Side-chain changes in a nanobody modelled against an AraC/XylS-type protein

The target was an HTH araC/xylS-type domain-containing protein from Roseobacteraceae.

Target sequence: MHRRIDVAELAALAGLSESWLTRAFKQSLGTTPQRWLTQLRVEAAMGLMTDTPMGLAEIAAAVGFADQAHLTRAFRAAQGETPGAWRKARTRVIASNHGSLVQERP

Starting nanobody, with residues numbered sequentially along the chain: QVQLVEYGGGSVQAGGYLRLSCVASGSIAFFAIMGWYRQAPGKERELVASIGSLGITNYADSVKGRFTISRDNAKNTVYLQMNSLKPEDTAVYYCAALRLGPDPTLYWGQGTQVTVSS

The two are predicted to dock like this:
């Protein structure tokens, strides 16, 4: 069973303030819901980058971006860096010439 | 087609504990947010707890400190550990899962009854 989620439910699930959501919705029809949804898509993309080996184009499609370029623009706007750079900084690096760079996950 | 199946409901005495689980089956590989709602007789359905793909949690005030939500993304499974149960926790508990995609869609389980006797 499934249905389209309404905005209040989405906010509650995401842990966002209802007052923030109400204000954003009143002030910017069409762009504010897209902006908020874009934020959720970026956060979902971060989860996939952390937890799976999925490529960025595949991630973009899975979270609802049109393509990888769209993900990159939205991600950079939200996080201050590209998805690739963000992922590289967070993923485990096992470098054959830098054994000391192995980062254990907690 | 996605199906959410809840497990772990039942009857316990006040002060007891239960652990709910919800397994997503079907071809969908990713849910951005998973969580639990509950609905007591004569009341509106309310969010109990949710957890995002990064592990960020949100809890209703009435359950903070007593309930713990967790998820296993590899298994598309969400859990709710319910400790220090009270009669007011009696409700049907519904698993919920959000797929973002082009059209964000919320999937629901059929619900599992939790009954807490005083």
């Amino acid at each position: 069973m499934h249905r389209r989620i309404d905005v209040a439910e989405l906010a509650a699930l995401a842990g966002l303030s209802e007052s923030w959501l109400t204000r954003a919705f009143k002030q910017s029809l069409g762009t504010t819901p897209q902006r908020w949804l874009t934020q959720l898509r970026v956060e979902a993309a971060m989860g996939l980058m952390t937890d799976t080996p999925m490529g960025l184009a595949e991630i973009a499609a899975a979270v609802g971006f049109a393509d990888q370029a769209h993900l990159t623009r939205a991600f950079r706007a939200a996080q201050g860096e590209t998805p690739g750079a963000w992922r590289k900084a967070r993923t485990r690096v096992i470098a054959s010439n830098h054994g000391s760079l192995v980062q254990e996950r907690p | 087609q996605v199906q959410l199946v809840e497990y772990g409901g039942g009857s316990v005495q006040a002060g007891g504990y239960l652990r709910l689980s919800c397994v997503a089956s079907g071809s969908i590989a990713f849910f951005a947010i998973m969580g639990w709602y509950r609905q007591a007789p004569g009341k509106e359905r309310e969010l109990v707890a949710s957890i995002g793909s990064l592990g960020i949690t949100n809890y209703a005030d009435s359950v903070k400190g007593r309930f713990t939500i967790s998820r296993d993304n590899a298994k598309n499974t969400v859990y709710l550990q319910m400790n220090s149960l009270k009669p007011e926790d009696t409700a049907v508990y519904y698993c919920a899962a959000l797929r973002l995609g082009p059209d964000p869609t919320l999937y629901w389980g059929q619900g599992t009854q939790v009954t807490v006797s005083s």

All structures and effects on binding described here were predicted by computation, and none was measured.

Design 1. Changing F to Y at position 30, in CDR1 of the binder, left the modelled interface about as good as that of the starting nanobody, which served as the template. F30 had rested on A44 and L48 of a target helix. The tyrosine kept L48 and exchanged A44 for target M54 and A62. Both rings found a nonpolar surface, and the added hydroxyl brought no evident benefit. The change was not kept.

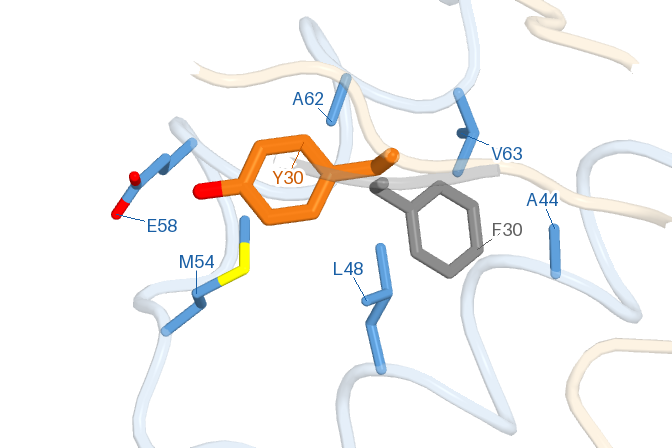
F to Y at binder position 30 beside target A44, L48, M54 and A62, with the old side chain in gray, the new one in orange and target residues in blue. In every panel, a dashed line is a polar contact in that particular model; the text follows the consensus of the predictions, so the two can differ.

Design 2. With P changed to F at position 104, in CDR3, the modelled interface deteriorated. The proline had packed against target L37, but the variant could not be placed on the target with confidence, so its contacts were unknown. Proline is compact and restricts the backbone, and a phenylalanine may have been too bulky or may have loosened the loop. The template retained P104.

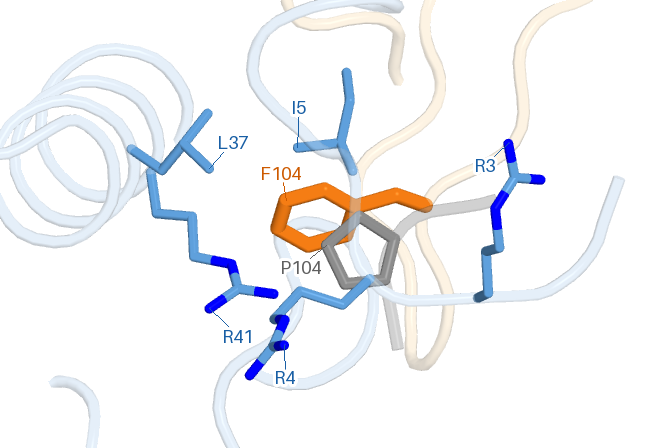
P to F at binder position 104 near target I5, L37 and R41.

Design 3. Two CDR3 changes, L to F at position 100 and L to F at position 106, together caused the modelled interface to deteriorate. In the template, L100 lay against target L40, R41 and V63. Binder L106 touched target I5 and L13 and shared a backbone hydrogen bond with target R3. No reliable pose emerged for the variant. Rigid rings may have fitted poorly where leucines had sat, although the loss could not be assigned to either change. Both were discarded.

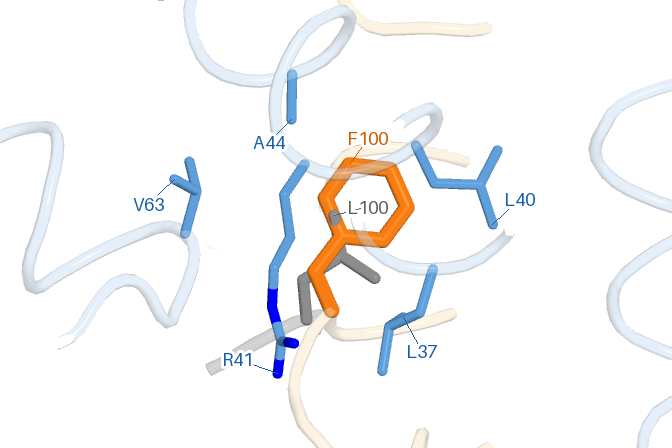
L to F at binder position 100 among target L37, L40, R41, A44 and V63, with the variant overlaid on the template's pose.

Design 4. The modelled interface was essentially unchanged by P to Q at position 102, in CDR3. Proline and glutamine each formed a hydrogen bond to target R41 through the backbone. Because that bond used main-chain atoms, the side chain probably mattered little to it. The starting nanobody remained the template.

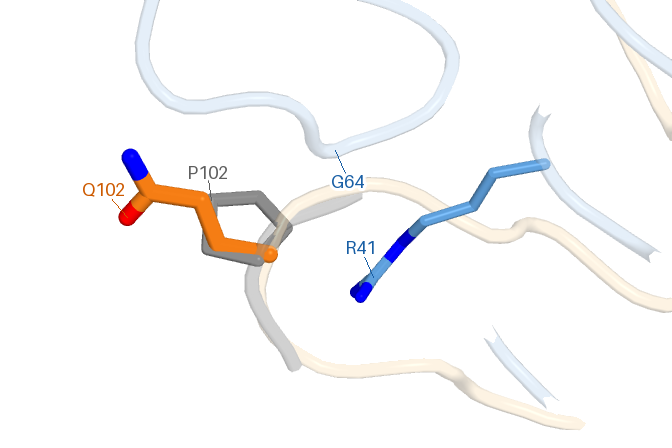
P to Q at binder position 102 beside target R41 and G64.

Design 5. When F was changed to L at position 30, the modelled interface improved. The leucine packed on target L48 and M54, whereas the phenylalanine had covered A44 and L48. Elsewhere, binder L54 lost its contact with target G47. Reaching M54 was unlikely to be the whole explanation, since the tyrosine of design 1 had done so without benefit. A smaller aliphatic side chain may simply have suited this nonpolar patch better than either ring. This design became the template.

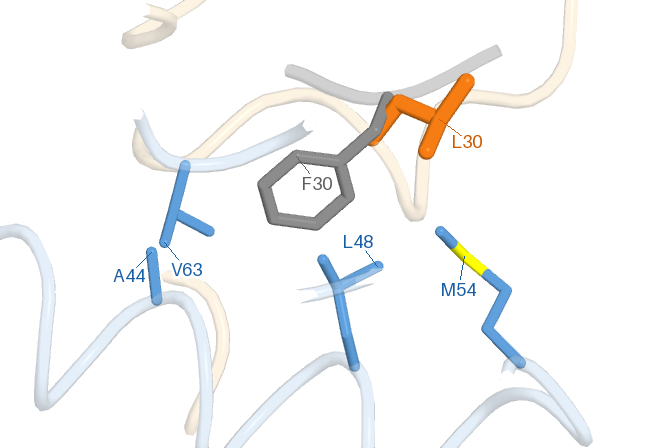
F to L at binder position 30 near target A44, L48, M54 and V63.

Design 6. The change of L to F at position 106, made alone, led the modelled interface to deteriorate. In the current template the leucine touched target L13, whereas the phenylalanine touched target A14 and the whole binder shifted. Binder A32 gained a contact with target L40, but binder L30 left target M54, binder I33 left target A14, and the backbone hydrogen bond between binder G101 and target A62 was lost. The larger ring appeared to be accommodated at the expense of contacts in both CDR1 and CDR3. L106 was retained.

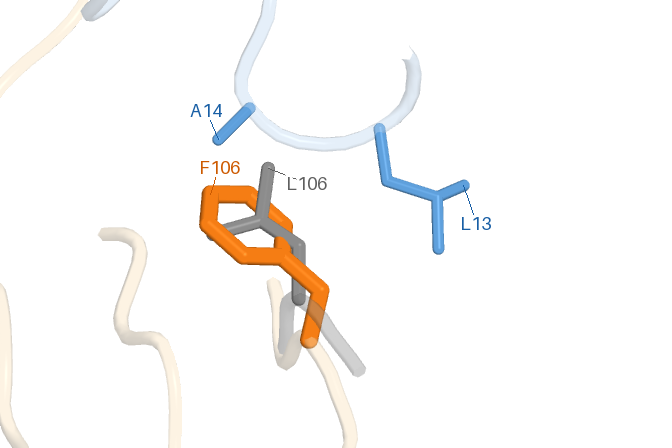
L to F at binder position 106 beside target L13 and A14, with the old binder overlaid on the new pose.

Design 7. P was again changed to F at position 104, now alongside L30, and the modelled interface deteriorated sharply. In this template the proline packed on target L37 and also shared a backbone hydrogen bond with target I5. As in design 2, the variant had no dependable pose. The same change had now been unfavorable in two templates, suggesting that the shape of proline helped seat this part of CDR3. The template was left as it was.

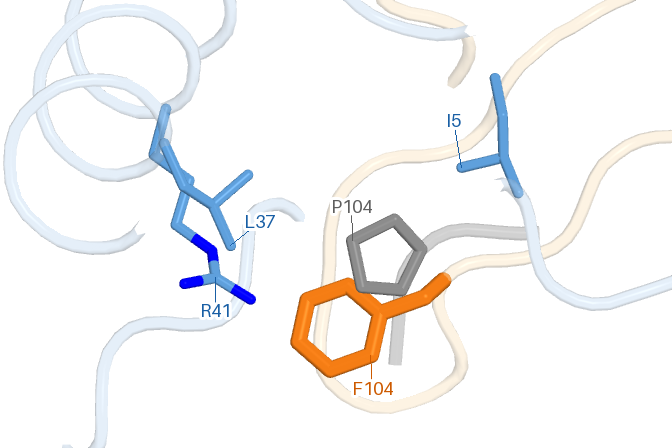
P to F at binder position 104 near target I5, L37 and R41, with the variant overlaid on the template's pose.

Design 8. Changing L to A at position 98 and P to R at position 102, both in CDR3, improved the modelled interface. L98 had packed on target I5 and L13, while the alanine only grazed I5, L10 and L13. The arginine lacked the proline's backbone hydrogen bond to target R41 and made only slight contact with R41 and G64 of the target. The gains lay at neighboring positions: binder L100 and P104 both reached target L10, although P104 left target L37, and binder D103 packed against target R4. Removing bulk at 98 or freeing the backbone at 102 may have let the loop settle differently, but their contributions were not separated. Both changes entered the template.

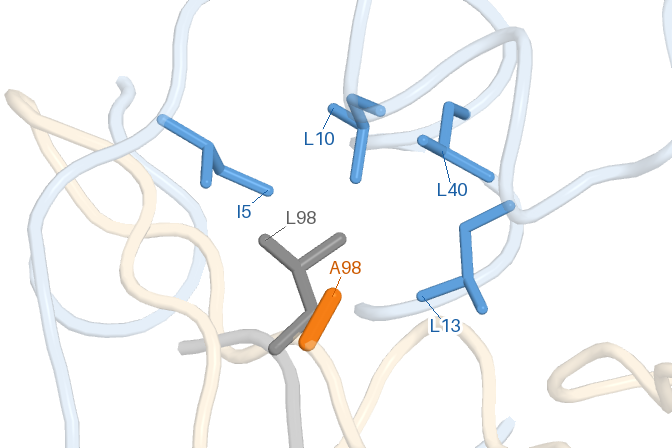
L to A at binder position 98 among target I5, L10, L13 and L40.

Design 9. A large deterioration of the modelled interface followed the changes of R to K at position 102 and P to G at position 104. R102 had scarcely met the target, whereas P104 packed on target L10 and made the backbone hydrogen bond with target I5. The variant's position on the target was too uncertain to yield contacts. Lysine preserves the charge of arginine, while glycine removes both the nonpolar ring and the rigidity of proline. Position 104 was therefore the likelier cause, though this was not isolated. Neither change was kept.

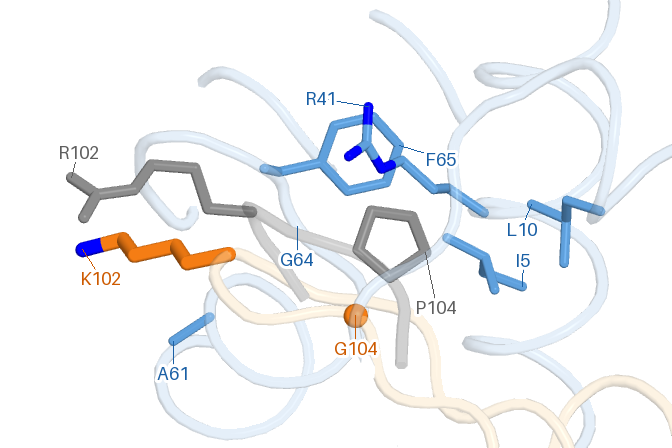
P to G at binder position 104 and R to K at position 102 near target I5, L10, R41 and G64, with the variant overlaid on the template's pose.

Design 10. I to R at position 56, in CDR2, combined with L to I at position 100, made no appreciable difference to the modelled interface. I56 had no consistent contact with the target, and the arginine formed a salt bridge with target E43. The isoleucine at 100 still packed on target L10, L40 and R41 and made a backbone hydrogen bond to R41, but it lost the leucine's contact with target V63. The backbone bond between binder G101 and target A62 also disappeared. Gains and losses may have cancelled, and design 8 remained the template.

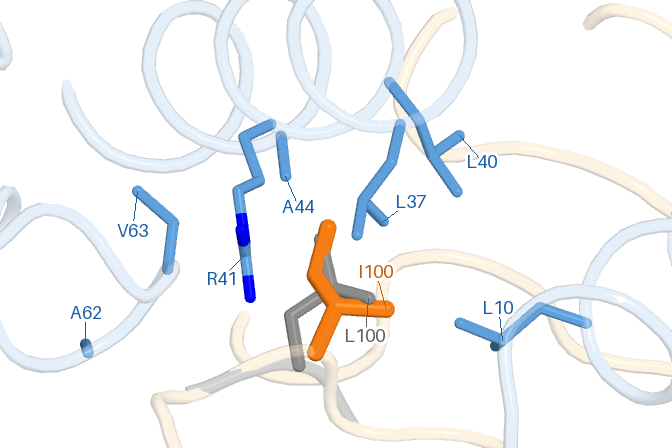
L to I at binder position 100 among target L10, L40, R41, A62 and V63.

Design 11. With L changed to M at position 100 and L to F at position 106, the modelled interface deteriorated markedly. The methionine touched the same target residues as the leucine, namely L10, L40, R41 and V63. The phenylalanine kept the backbone bond to target R3 and the packing on I5, and added L13. Only the contact between binder P104 and target L10 was lost, so the contacts did not explain the size of the decline. F106 had been unfavorable alone in design 6, but the methionine could also have contributed. Both leucines were retained.

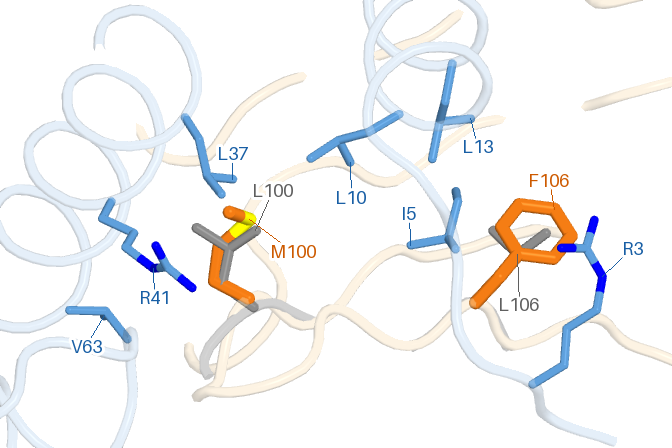
L to M at binder position 100 and L to F at position 106, with target R3, I5, L10, L13, R41 and V63.

Design 12. After D was changed to N at position 103, in CDR3, the modelled interface neither improved nor deteriorated noticeably. The aspartate had both packed against target R4 and formed a salt bridge with it. Asparagine, similar in shape but neutral, kept only the packing. This suggested that the charge pair contributed little, as is common when water competes for both partners. D103 stayed in the template.

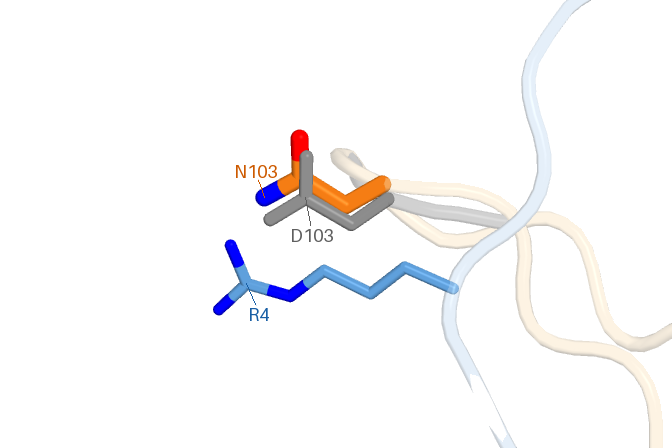
D to N at binder position 103 beside target R4.

Design 13. Changes of R to N at position 102 and Y to F at position 107, both in CDR3, left the modelled interface much as it was. Like the arginine, the asparagine only brushed target R41 and G64. The phenylalanine packed on target H2 as the tyrosine had. Neither the positive charge at 102 nor the hydroxyl at 107 appeared necessary, and the pair was not adopted.

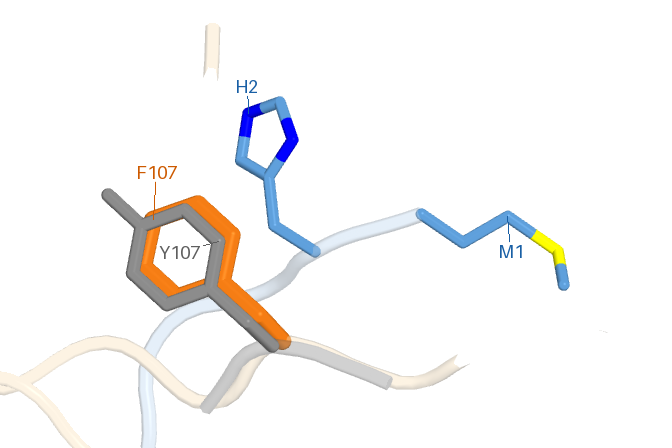
Y to F at binder position 107 beside target M1 and H2.

Design 14. The modelled interface improved when I was changed to R at position 56 with nothing else altered. Where the isoleucine had made no lasting contact, the long, positively charged side chain again formed a salt bridge with E43 on the target helix. The salt bridge between binder D103 and target R4 was lost, which design 12 had suggested would cost little. Comparison with design 10 implied that the isoleucine at 100 had offset the benefit of R56 there. This design became the template.

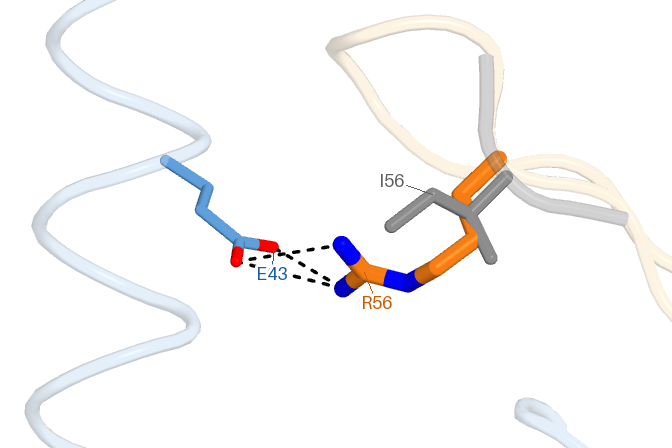
I to R at binder position 56 beside target E43.

Design 15. D to N at position 103, repeated in the presence of R56, had little effect on the modelled interface. The aspartate in this template already lacked its salt bridge, and both residues simply packed against target R4. This agreed with design 12 in suggesting that a negative charge was dispensable here. The change was not carried forward.

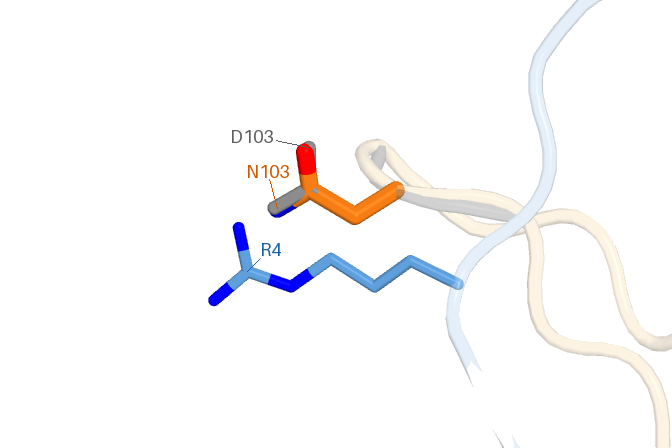
D to N at binder position 103 next to target R4.

Design 16. L to F at position 106 together with Y to H at position 107 made the modelled interface deteriorate. The phenylalanine preserved the backbone bond to target R3 and the contact with I5, and also reached L13. The histidine packed on target H2 in place of the tyrosine, while binder T105 moved from target H2 to R3. These small differences offered no clear explanation. Every design containing F106 had fared worse than its template, which pointed to that ring, although the histidine was not tested alone. Both changes were dropped.

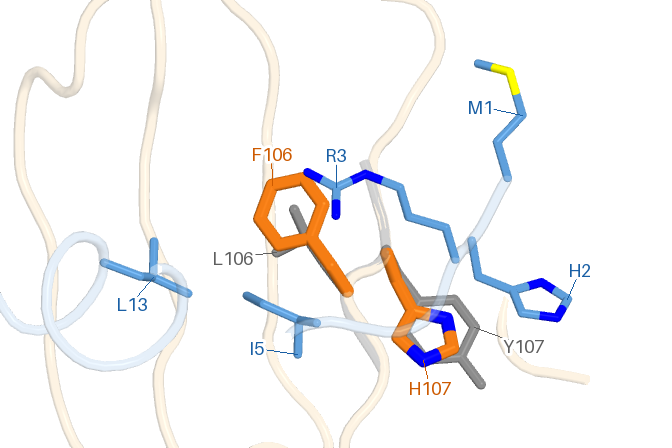
L to F at binder position 106 and Y to H at position 107, with target H2, R3, I5 and L13.

Design 17. On changing S to D at position 53, in CDR2, the modelled interface deteriorated severely. The serine had made only glancing contact with target E43 and A44, whereas the aspartate packed on A44. Binder D103 regained its salt bridge with target R4, and binder L30 lost target M54. A carboxylate pressed against a nonpolar residue and close to the acidic E43 was probably unfavorable, through both lost hydration and charge repulsion. S53 was retained.

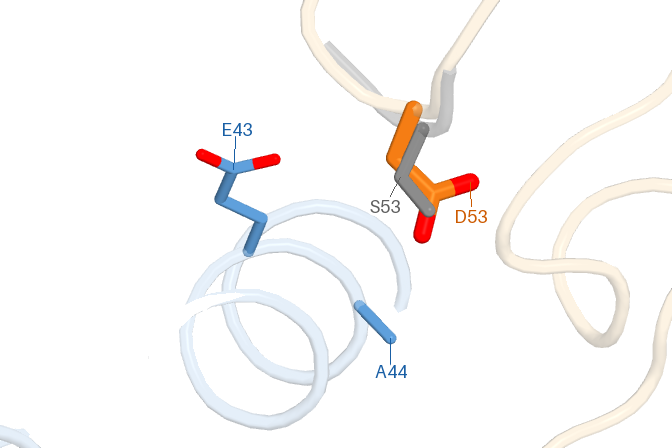
S to D at binder position 53 beside target E43 and A44.

The best design overall was design 14, which carried F to L at position 30, I to R at position 56, L to A at position 98 and P to R at position 102. Its modelled interface was greatly improved over that of the starting nanobody, although it was predicted with only moderate confidence.

Final nanobody: QVQLVEYGGGSVQAGGYLRLSCVASGSIALFAIMGWYRQAPGKERELVASIGSLGRTNYADSVKGRFTISRDNAKNTVYLQMNSLKPEDTAVYYCAAARLGRDPTLYWGQGTQVTVSS

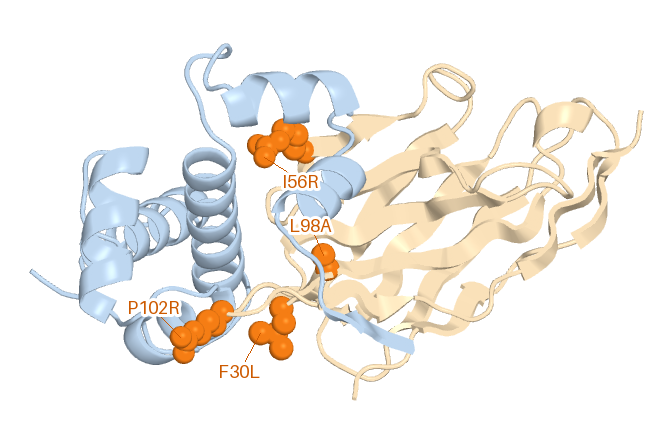
The whole final complex, with the target in pale blue, the binder in pale orange and the side chains that differ from the start as orange spheres.

The predictions favored a binder whose CDR3 and following framework ran along the target's N-terminus, with backbone hydrogen bonds from binder P104, L106 and W108 to target I5, R3 and M1, respectively. Within CDR3 they favored proline at 104 against target L10, leucine at 106 against target I5, and leucine at 100 among target L10, L40, R41 and V63, next to the backbone bonds from binder G101 to target R41 and A62. Alanine at 98 was favored in combination with arginine at 102. Outside CDR3, the preferred residues were leucine at 30 on target L48 and M54, and arginine at 56 opposite target E43. Binder I33, Y37 and L47 covered target L13, and binder S50 and N73 made hydrogen bonds to target L13 and D51, but these positions were never varied.

Binder position 102 tolerated several side chains, 103 accepted a neutral amide, and 107 accepted loss of its hydroxyl. The predictions argued against phenylalanine at 104 or 106 and against aspartate at 53, near target E43. Glycine at 104 and replacements for L100 also looked unpromising, although they were tried only alongside other changes. Overall, the models favored moderately sized nonpolar side chains on the target's hydrophobic patches and a positive partner for its E43.